# Changing an antibody Fv against a PqqD family protein

The target is a PqqD family protein from Megasphaera massiliensis.

Target sequence: MEYKVVYDWIKDKKPLNKALKSKDNQDLLIVCSSSLDIYYFNTTAALILKAANGKNTVDEIKKMFLMRFEVDESQLETDLVDTIRDLQWKNLIVLEA

Starting Fv, with the heavy chain (HC) and light chain (LC) each numbered sequentially: VH: QVQLVQSGAELKKPGASVKLSCKASGYTSTDILISWVKQATGQGLEWIGEIFPQFDVTYYNEKFKGRATLTADKSTSTAYMELRSLRSEDSAVYFCARNNKRNGEIIWGTGTTVTVSS VL: DIQMTQSPSSLSASVGDRVTITCKASDHIYKSLAWYQQKPGQAPRLLISGASKLKTGVPSRFSGSGTGKDYTLTISSLQPEDFATYYCQQLNGWSLTFGGGTKVEIK

Predicted structure:
């Protein structure tokens, strides 16, 4: 398990939301990717996408989550790595310098 | 200690806008999350939205999206809430709150009364 | 948005009574729930976070429990200073909704 290493690699990168469209529906964010795929996200991914403005680093997004949620920091880093990888795979974010 | 000083009472006509302020006084940390809450007379609490001033990120209750705008001025440690197209049901006390859910700290402002009447 | 249904809307009780207030979420909120106390003319006061985590300075007669969609605030022995209105708030969604409140009055 190399979550710490991966987090340290991405922590200074700036996620930028690349979704074509998004719409809130109850507790879910409905998102259309640039490849026209439709995805449904709950809170964590939805909040990352809403914070991914190309100006905030992954580490800054972590700080926002720590202010908003009662979560363990190490577990949050793991969750951010997993979620960011998933969003990249779905063409919904890019990580900029 | 930290206090949240809110702007004074507002009397407005229907259709007008109001911009409320919430200033942190005393020493504040760099990690600030400001929430806004509405409470109409004799009614419950209603979350309007929140802002992370350092990161320029806002989240809104869908009910208020399009009418409410949250902003902040980091140089003056002041958060703002603007509410447009006012109606009589917007008459309420509006609270700001600074919180950090990680450690469970929350500081409430004293509230600003907004009255909307013809 | 996750809706919070709080009950009862009001209750009358005597000093020393055990008081139970419930909140039901329209979807699972995974214990991301806070309880607040509010007295007339005052801002709310946080009592409990994480459904059950008592905040520093809050008397031990207050307790919270629950999982999934169903949450409870209990006051084991009501004191004169506990006559107030109580609100739950869910923190799981990106919209942070409150319950409708429970006014606890002197019988």
């Amino acid at each position: 398990m190399e979550y710490k290493v991966v987090y340290d690699w991405i922590k200074d990168k700036k996620p930028l939301n690349k979704a074509l469209k998004s719409k809130d529906n109850q507790d879910l964010l409905i998102v259309c990717s640039s490849s026209l795929d439709i995805y449904y996200f709950n809170t964590t991914a939805a909040l990352i996408l809403k914070a991914a403005n190309g100006k905030n680093t992954v580490d800054e997004i972590k700080k926002m989550f720590l202010m908003r949620f009662e979560v363990d920091e190490s577990q949050l880093e793991t969750d951010l790595v997993d979620t960011i990888r998933d969003l990249q795979w779905k063409n919904l974010i890019v990580l900029e310098a | 200690q930290v206090q949240l000083v809110q702007s004074g009472a507002e009397l407005k006509k229907p259709g007008a806008s109001v911009k409320l302020s919430c200033k942190a006084s005393g020493y504040t940390s760099t990690d600030i999350l400001i929430s806004w809450v509405k409470q109409a007379t004799g009614q419950g609490l209603e979350w309007i939205g929140e802002i992370f001033p350092q990161f320029d990120v806002t989240y809104y209750n869908e009910k208020f999206k399009g009418r409410a705008t949250l902003t902040a001025d980091k140089s003056t440690s002041t958060a703002y809430m603007e509410l447009r197209s006012l109606r009589s049901e917007d008459s309420a006390v509006y609270f700001c709150a600074r919180n950090n859910k990680r450690n469970g700290e929350i500081i409430w402002g004293t509230g600003t009364t907004v009255t909307v009447s013809s | 948005d996750i809706q919070m249904t709080q009950s009862p809307s009001s209750l009358s009780a005597s000093v020393g009574d055990r008081v139970t207030i419930t909140c039901k979420a329209s979807d699972h909120i995974y214990k991301s729930l806070a309880w607040y106390q509010q007295k007339p003319g005052q801002a709310p006061r946080l009592l409990i976070s994480g459904a059950s985590k008592l905040k520093t300075g809050v008397p031990s007669r207050f307790s919270g429990s629950g999982t999934g969609k169903d949450y409870t605030l209990t006051i084991s022995s009501l004191q004169p200073e506990d006559f107030a209105t109580y609100y739950c708030q869910q923190l799981n969604g990106w919209s942070l909704t409150f319950g409708g409140g429970t006014k606890v009055e002197i019988k």

All structures and binding outcomes here are predictions from a model, not measurements.

## CDR-H2 and the surrounding loops

Round 1 makes HC V57G and HC Y59L, and predicted affinity falls sharply. In the parent, the best design so far, these CDR-H2 residues lie against the target's helices. V57 touches target A51 and M64, while Y59 rests on target L47 and K50 and hydrogen-bonds to the L47 backbone. Glycine has no side chain and leucine no hydroxyl, so either could be responsible. The model cannot place the variant reliably.

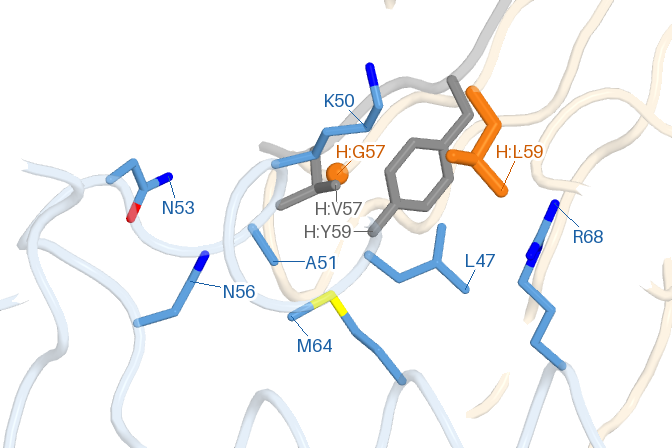
HC Y59L and V57G overlaid on the parent's pose near target L47, K50, A51 and M64, with old side chains gray, new ones orange and target residues blue. Each close-up shows one of several predicted models, with close polar atoms joined by dashes; the text goes by what most predictions agree on, which may be fewer bonds.

Round 2 pairs HC D31G with LC G50S and ranks far lower. In the parent, HC D31 in CDR-H1 leans on target M67, and LC G50 in CDR-L2 only grazes target E70. Removing or adding a glycine can alter a loop's shape, but with no dependable pose the cause stays open.

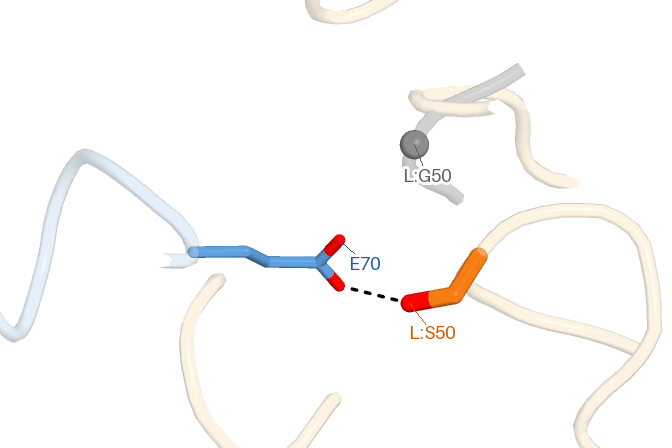
LC G50S beside target E70.

Round 3, HC F52M with HC V57G, gives a much poorer predicted binder, again without a settled pose. The parent's F52 ring, also in CDR-H2, lies against target M64, M67 and R68. Both changes take bulk from the residues around target M64, which plausibly undermines a hydrophobic patch.

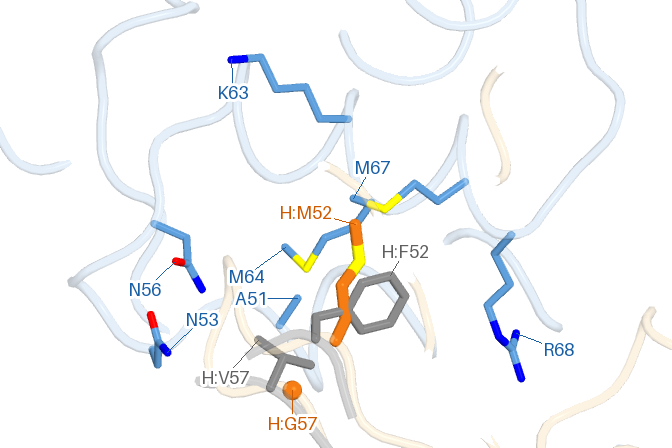
HC F52M and V57G overlaid on the parent's pose near target A51, M64, M67 and R68.

Round 4 introduces HC V57Y and LC K55R, and the design ranks lower. The tyrosine contacts target L47 and K50 instead of A51 and M64. HC Y59 loses its hydrogen bond, and HC F52 parts from target R68. LC position 55 has no lasting contact in either form, so crowding by the new ring is the likelier explanation, though it is not tested alone.

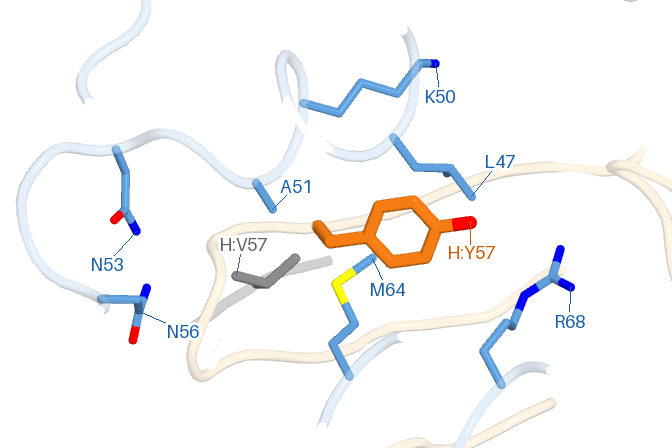
HC V57Y among target L47, K50, A51 and M64.

With HC E50G and HC Y59A in round 5, the Fv is far less likely to bind, by the model, and its placement is uncertain. Glycine cannot form the salt bridge from HC E50 to target R68, and alanine offers neither the ring nor the hydroxyl that Y59 presents to target L47. The two costs cannot be separated.

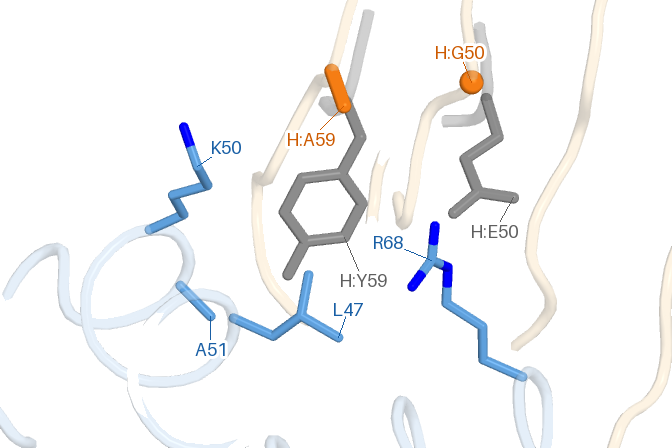
HC Y59A and E50G overlaid on the parent's pose near target L47, K50 and R68.

## CDR-L3 and the HC loops

Round 6 tries LC W94Y, and predicted affinity holds about level. This CDR-L3 tryptophan touches target D24, L47 and K50, and its backbone hydrogen-bonds to target R68. Tyrosine lacks that bond but keeps the L47 and K50 packing, reaches target D27, and hydrogen-bonds to D24 and K50. These gains may offset the losses, which include some CDR-H3 contacts.

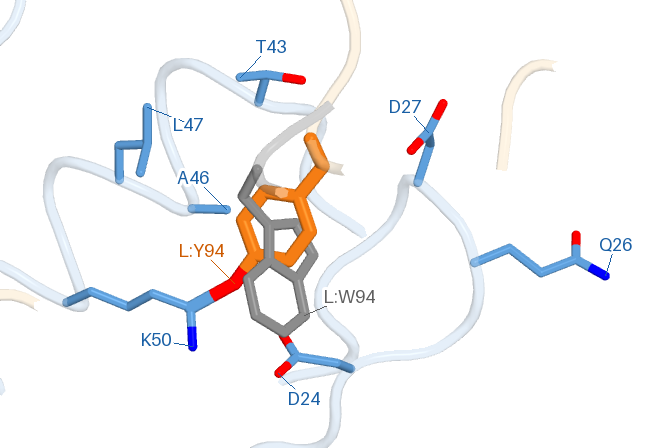
LC W94Y with target D24, D27, L47 and K50.

Round 7 makes HC F52M alone and ranks far lower, with no trustworthy pose. This change is therefore enough to produce a drop like that in round 3. Methionine is hydrophobic too, but its flexible chain probably cannot replace a flat ring against target M64, M67 and R68.

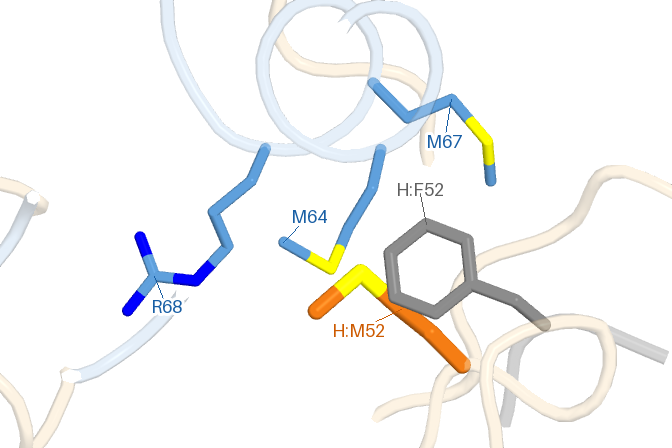
HC F52M with target M64, M67 and R68.

Round 8, LC S95E, leaves the ranking essentially unchanged. The CDR-L3 serine has no steady contact, and glutamate only brushes target R68, without forming a salt bridge. The LC G93 backbone gains a hydrogen bond to R68 while CDR-H3 loses contacts. A nearby opposite charge does not guarantee a useful pairing.

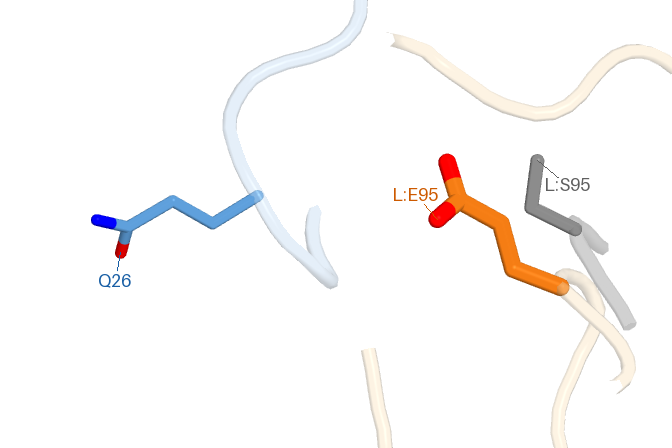
LC S95E near target Q26.

Round 9 brings HC I32Y, a better predicted binder that becomes the parent. Both isoleucine and tyrosine barely reach target M67 from CDR-H1. The gains appear elsewhere, as HC Y59 meets target M64 and LC W94 meets target D27. The ring may help seat the loops, but its own contacts do not explain the result.

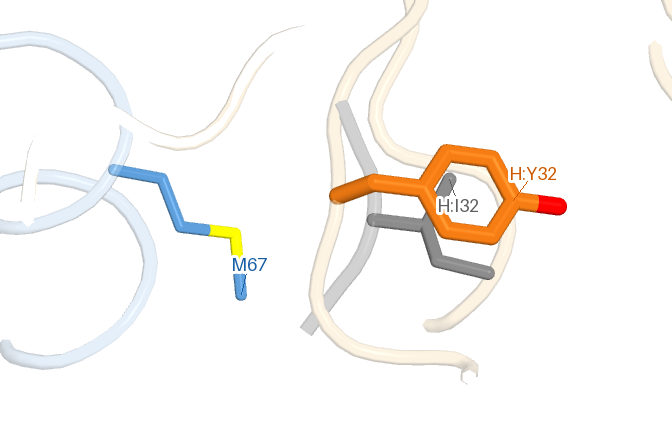
HC I32Y next to target M67.

In round 10, HC L33F and HC R102Y together lower predicted affinity. Phenylalanine in CDR-H1 touches target M67 and R68, as leucine does. Tyrosine in CDR-H3 keeps the packing and backbone bond with target L66 but gives up arginine's salt bridge to target E73. HC F55 and Y59 also lose hydrogen bonds. Added bulk or lost charge could be the cause.

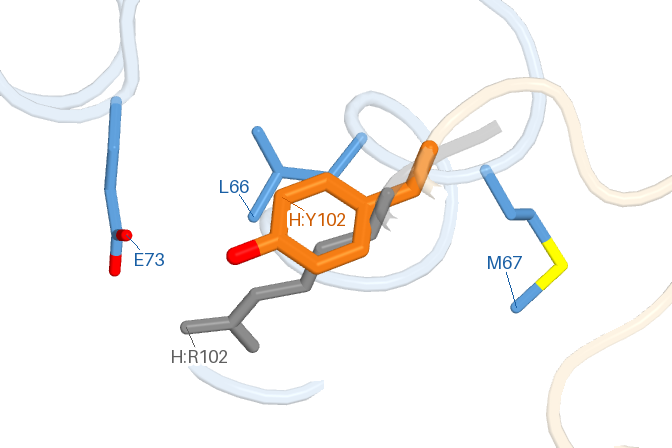
HC R102Y with target L66, M67 and E73.

Round 11 combines LC G93K with LC W94Y; the design ranks higher, and both changes are carried forward. The lysine packs against target T43. The tyrosine settles on target L47 and F69, leaving tryptophan's broad spread of contacts around target D24, D27 and K50. Both positions lose backbone bonds to target R68, while HC F55 gains one to target N53.

W94Y alone was neutral in an earlier parent, so the benefit may come from the lysine or from the combination. The lysine is never tested alone.

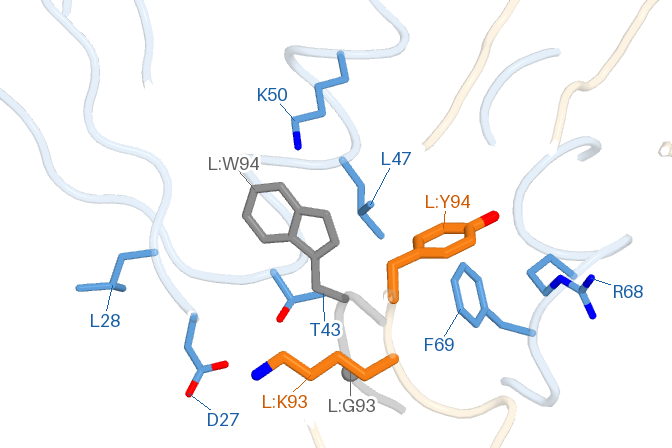
LC G93K and W94Y with target D27, T43, L47, R68 and F69.

## CDR-H3 and HC position 59

Round 12 makes HC E105F, and the Fv is less likely to bind, by the model. Neither side chain at this CDR-H3 position holds a target contact. Elsewhere, HC D31 loses its salt bridge to target K63, HC F52 leaves target M67, and HC F55 loses its bond to target N53. The effect seems indirect, perhaps through loop shape or charge.

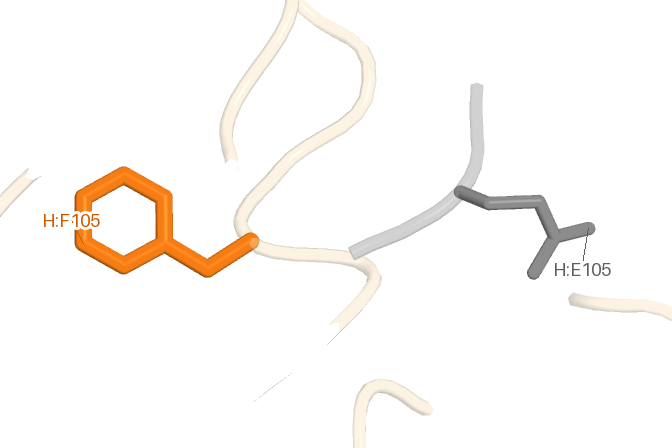
HC E105F, with the old binder overlaid on the new pose and no target residue close enough to draw.

Round 13 tests HC K101N together with HC E105F and also ranks lower. In CDR-H3, the parent's K101 lies on target M67 and forms a salt bridge with target E70. The shorter, neutral asparagine only skims M67, and F105 scarcely meets target R68. Since E105F is unfavorable alone, it may account for the drop.

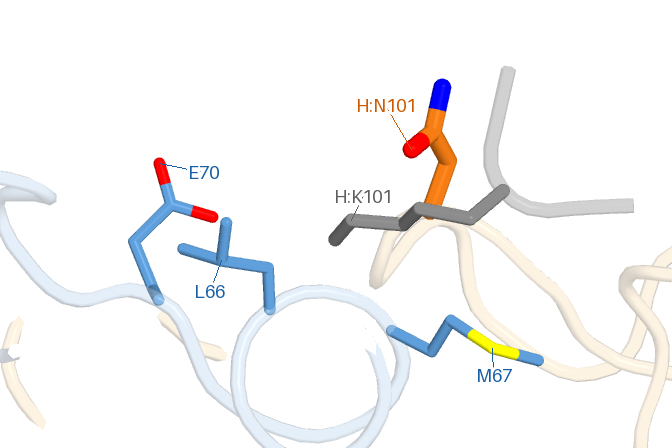
HC K101N with target L66, M67 and E70.

Round 14 isolates HC K101N, and predicted affinity barely moves. The salt bridge is gone, but N101 packs on target M67, forms a backbone-to-backbone hydrogen bond with it, and also bonds to the target R68 backbone. These contacts apparently compensate, which supports E105F as the liability in round 13.

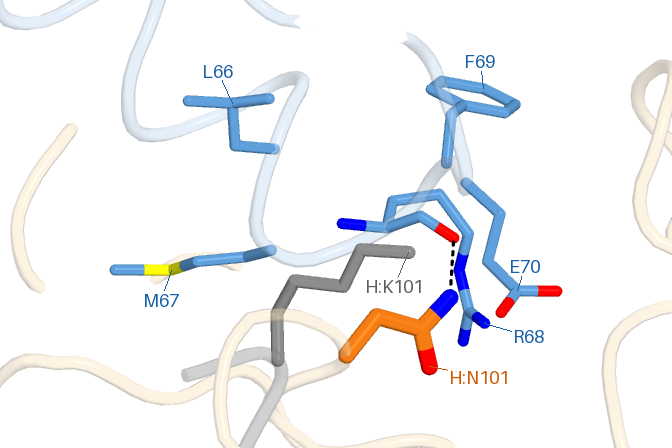
HC K101N near target M67, R68 and E70, with the old binder overlaid on the new pose.

HC Y59F, in round 15, yields a poorer predicted binder. The ring still covers target L47, K50 and M64, but without a hydroxyl it cannot hydrogen-bond to the L47 backbone. LC K93 and Y94 also lose contacts with target T43 and F69, respectively. The hydroxyl probably helps position the Fv, although round 14 loses the same bond at no net cost.

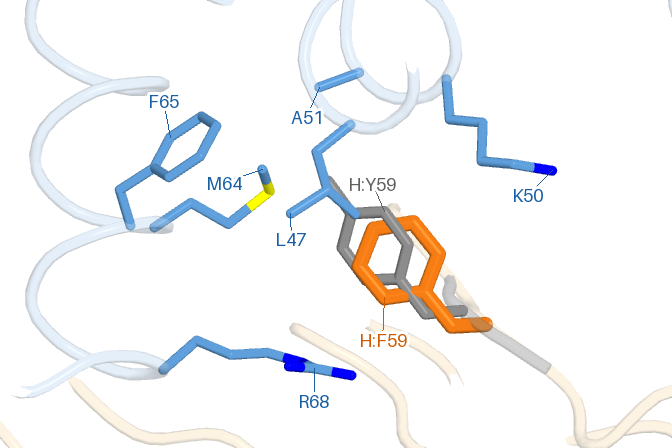
HC Y59F with target L47, K50 and M64.

Round 16 joins HC K101N to HC R102K and ranks about even with the parent. N101 again trades the target E70 salt bridge for a backbone bond to target M67, and here rests against target R68. R102 has no steady contact in this parent, and lysine only grazes target L66, so swapping one positive residue for another seems to matter little.

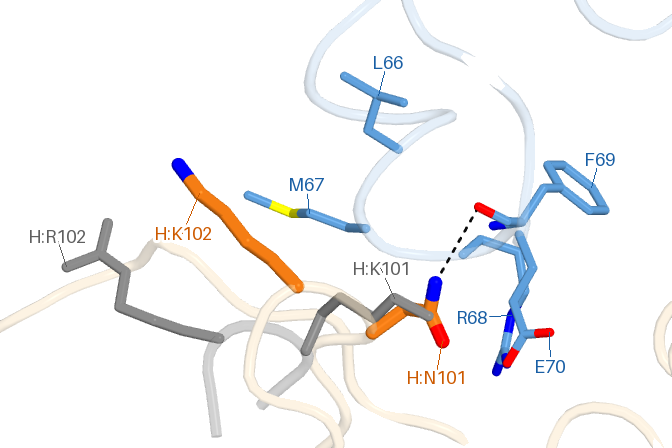
HC K101N and R102K along target L66, M67, R68 and E70.

## CDR-H2 and LC position 91

Round 17 makes HC F55W and HC Y59K, and predicted affinity falls steeply. The parent's F55 lies against target N56, E60, K63, M64 and M67, with backbone bonds to N53 and N56. The variant docks differently: W55 sits around target K21 to K23 and I30 to C32, while K59 forms a salt bridge with target D37. A bulkier ring, or a positive charge beside target K50, may disfavor the original site.

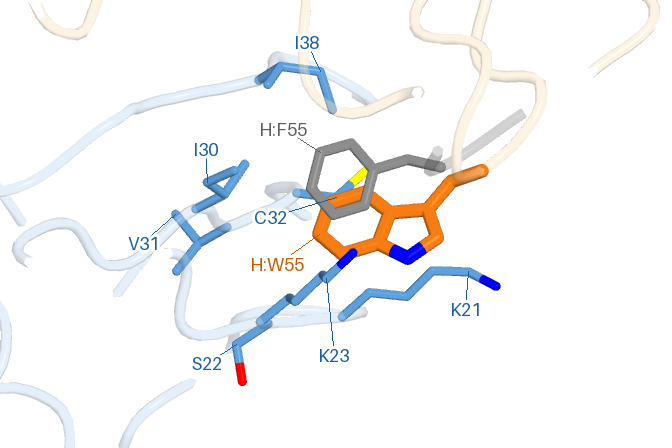
HC F55W near target K21, K23, I30 and C32, with the old binder overlaid on the new pose.

Round 18, HC V57A with LC L91I, ranks far lower. Alanine loses valine's contact with target A51 and hardly reaches target M64. In CDR-L3, leucine and isoleucine alike only brush target R68 and F69. A gap left at HC position 57 is the more evident explanation, though an indirect effect of L91I remains possible.

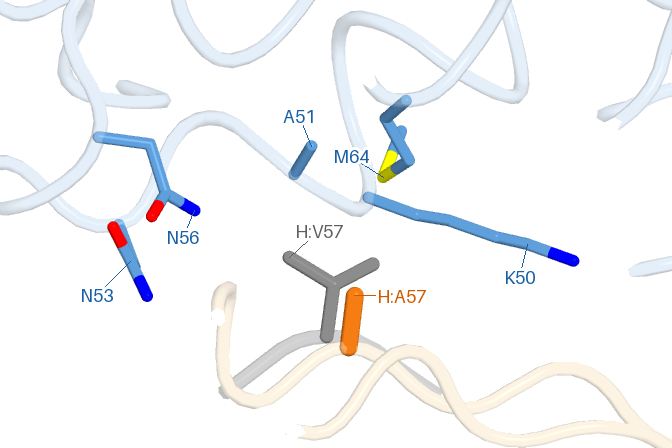
HC V57A with target A51, N53 and M64.

## What this target wants from a binder

The best design overall comes from round 11 and carries HC I32Y, LC G93K and LC W94Y. It ranks far higher than the start, with moderate confidence in its predicted interface.

Final sequence: VH: QVQLVQSGAELKKPGASVKLSCKASGYTSTDYLISWVKQATGQGLEWIGEIFPQFDVTYYNEKFKGRATLTADKSTSTAYMELRSLRSEDSAVYFCARNNKRNGEIIWGTGTTVTVSS VL: DIQMTQSPSSLSASVGDRVTITCKASDHIYKSLAWYQQKPGQAPRLLISGASKLKTGVPSRFSGSGTGKDYTLTISSLQPEDFATYYCQQLNKYSLTFGGGTKVEIK

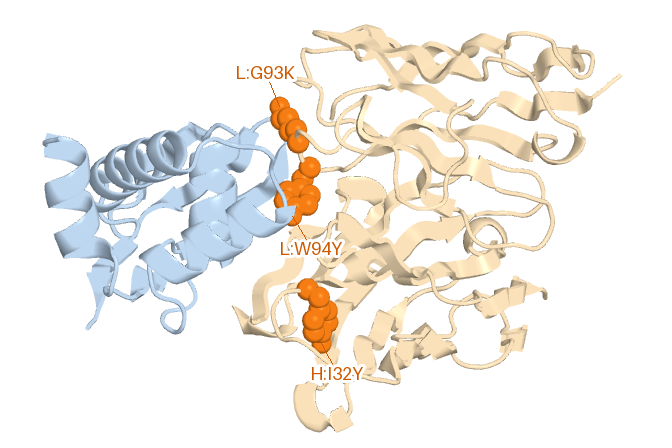
The final complex, with the target pale blue, the binder pale orange and side chains that differ from the start shown as orange spheres.

The predictions favor a close-fitting, largely hydrophobic CDR-H2 against the target's helices. The clearest preferences are phenylalanine at HC 52, over target M64, M67 and R68, and tyrosine at HC 59, with its hydroxyl on the target L47 backbone. HC F55, the compact HC V57 and the salt bridge from HC E50 to target R68 also look worth keeping, though each is changed only alongside another residue.

Around this core, the model prefers tyrosine at HC 32 and the pair of LC K93 and Y94, which meets target T43, L47 and F69. It tolerates asparagine at HC 101 and, in the starting design, glutamate at LC 95.

The predictions argue against replacing the HC 52 ring with methionine, removing the HC 59 hydroxyl, or shrinking or greatly enlarging HC 57. They also disfavor phenylalanine in place of HC E105, even though that position has no steady contact with the target.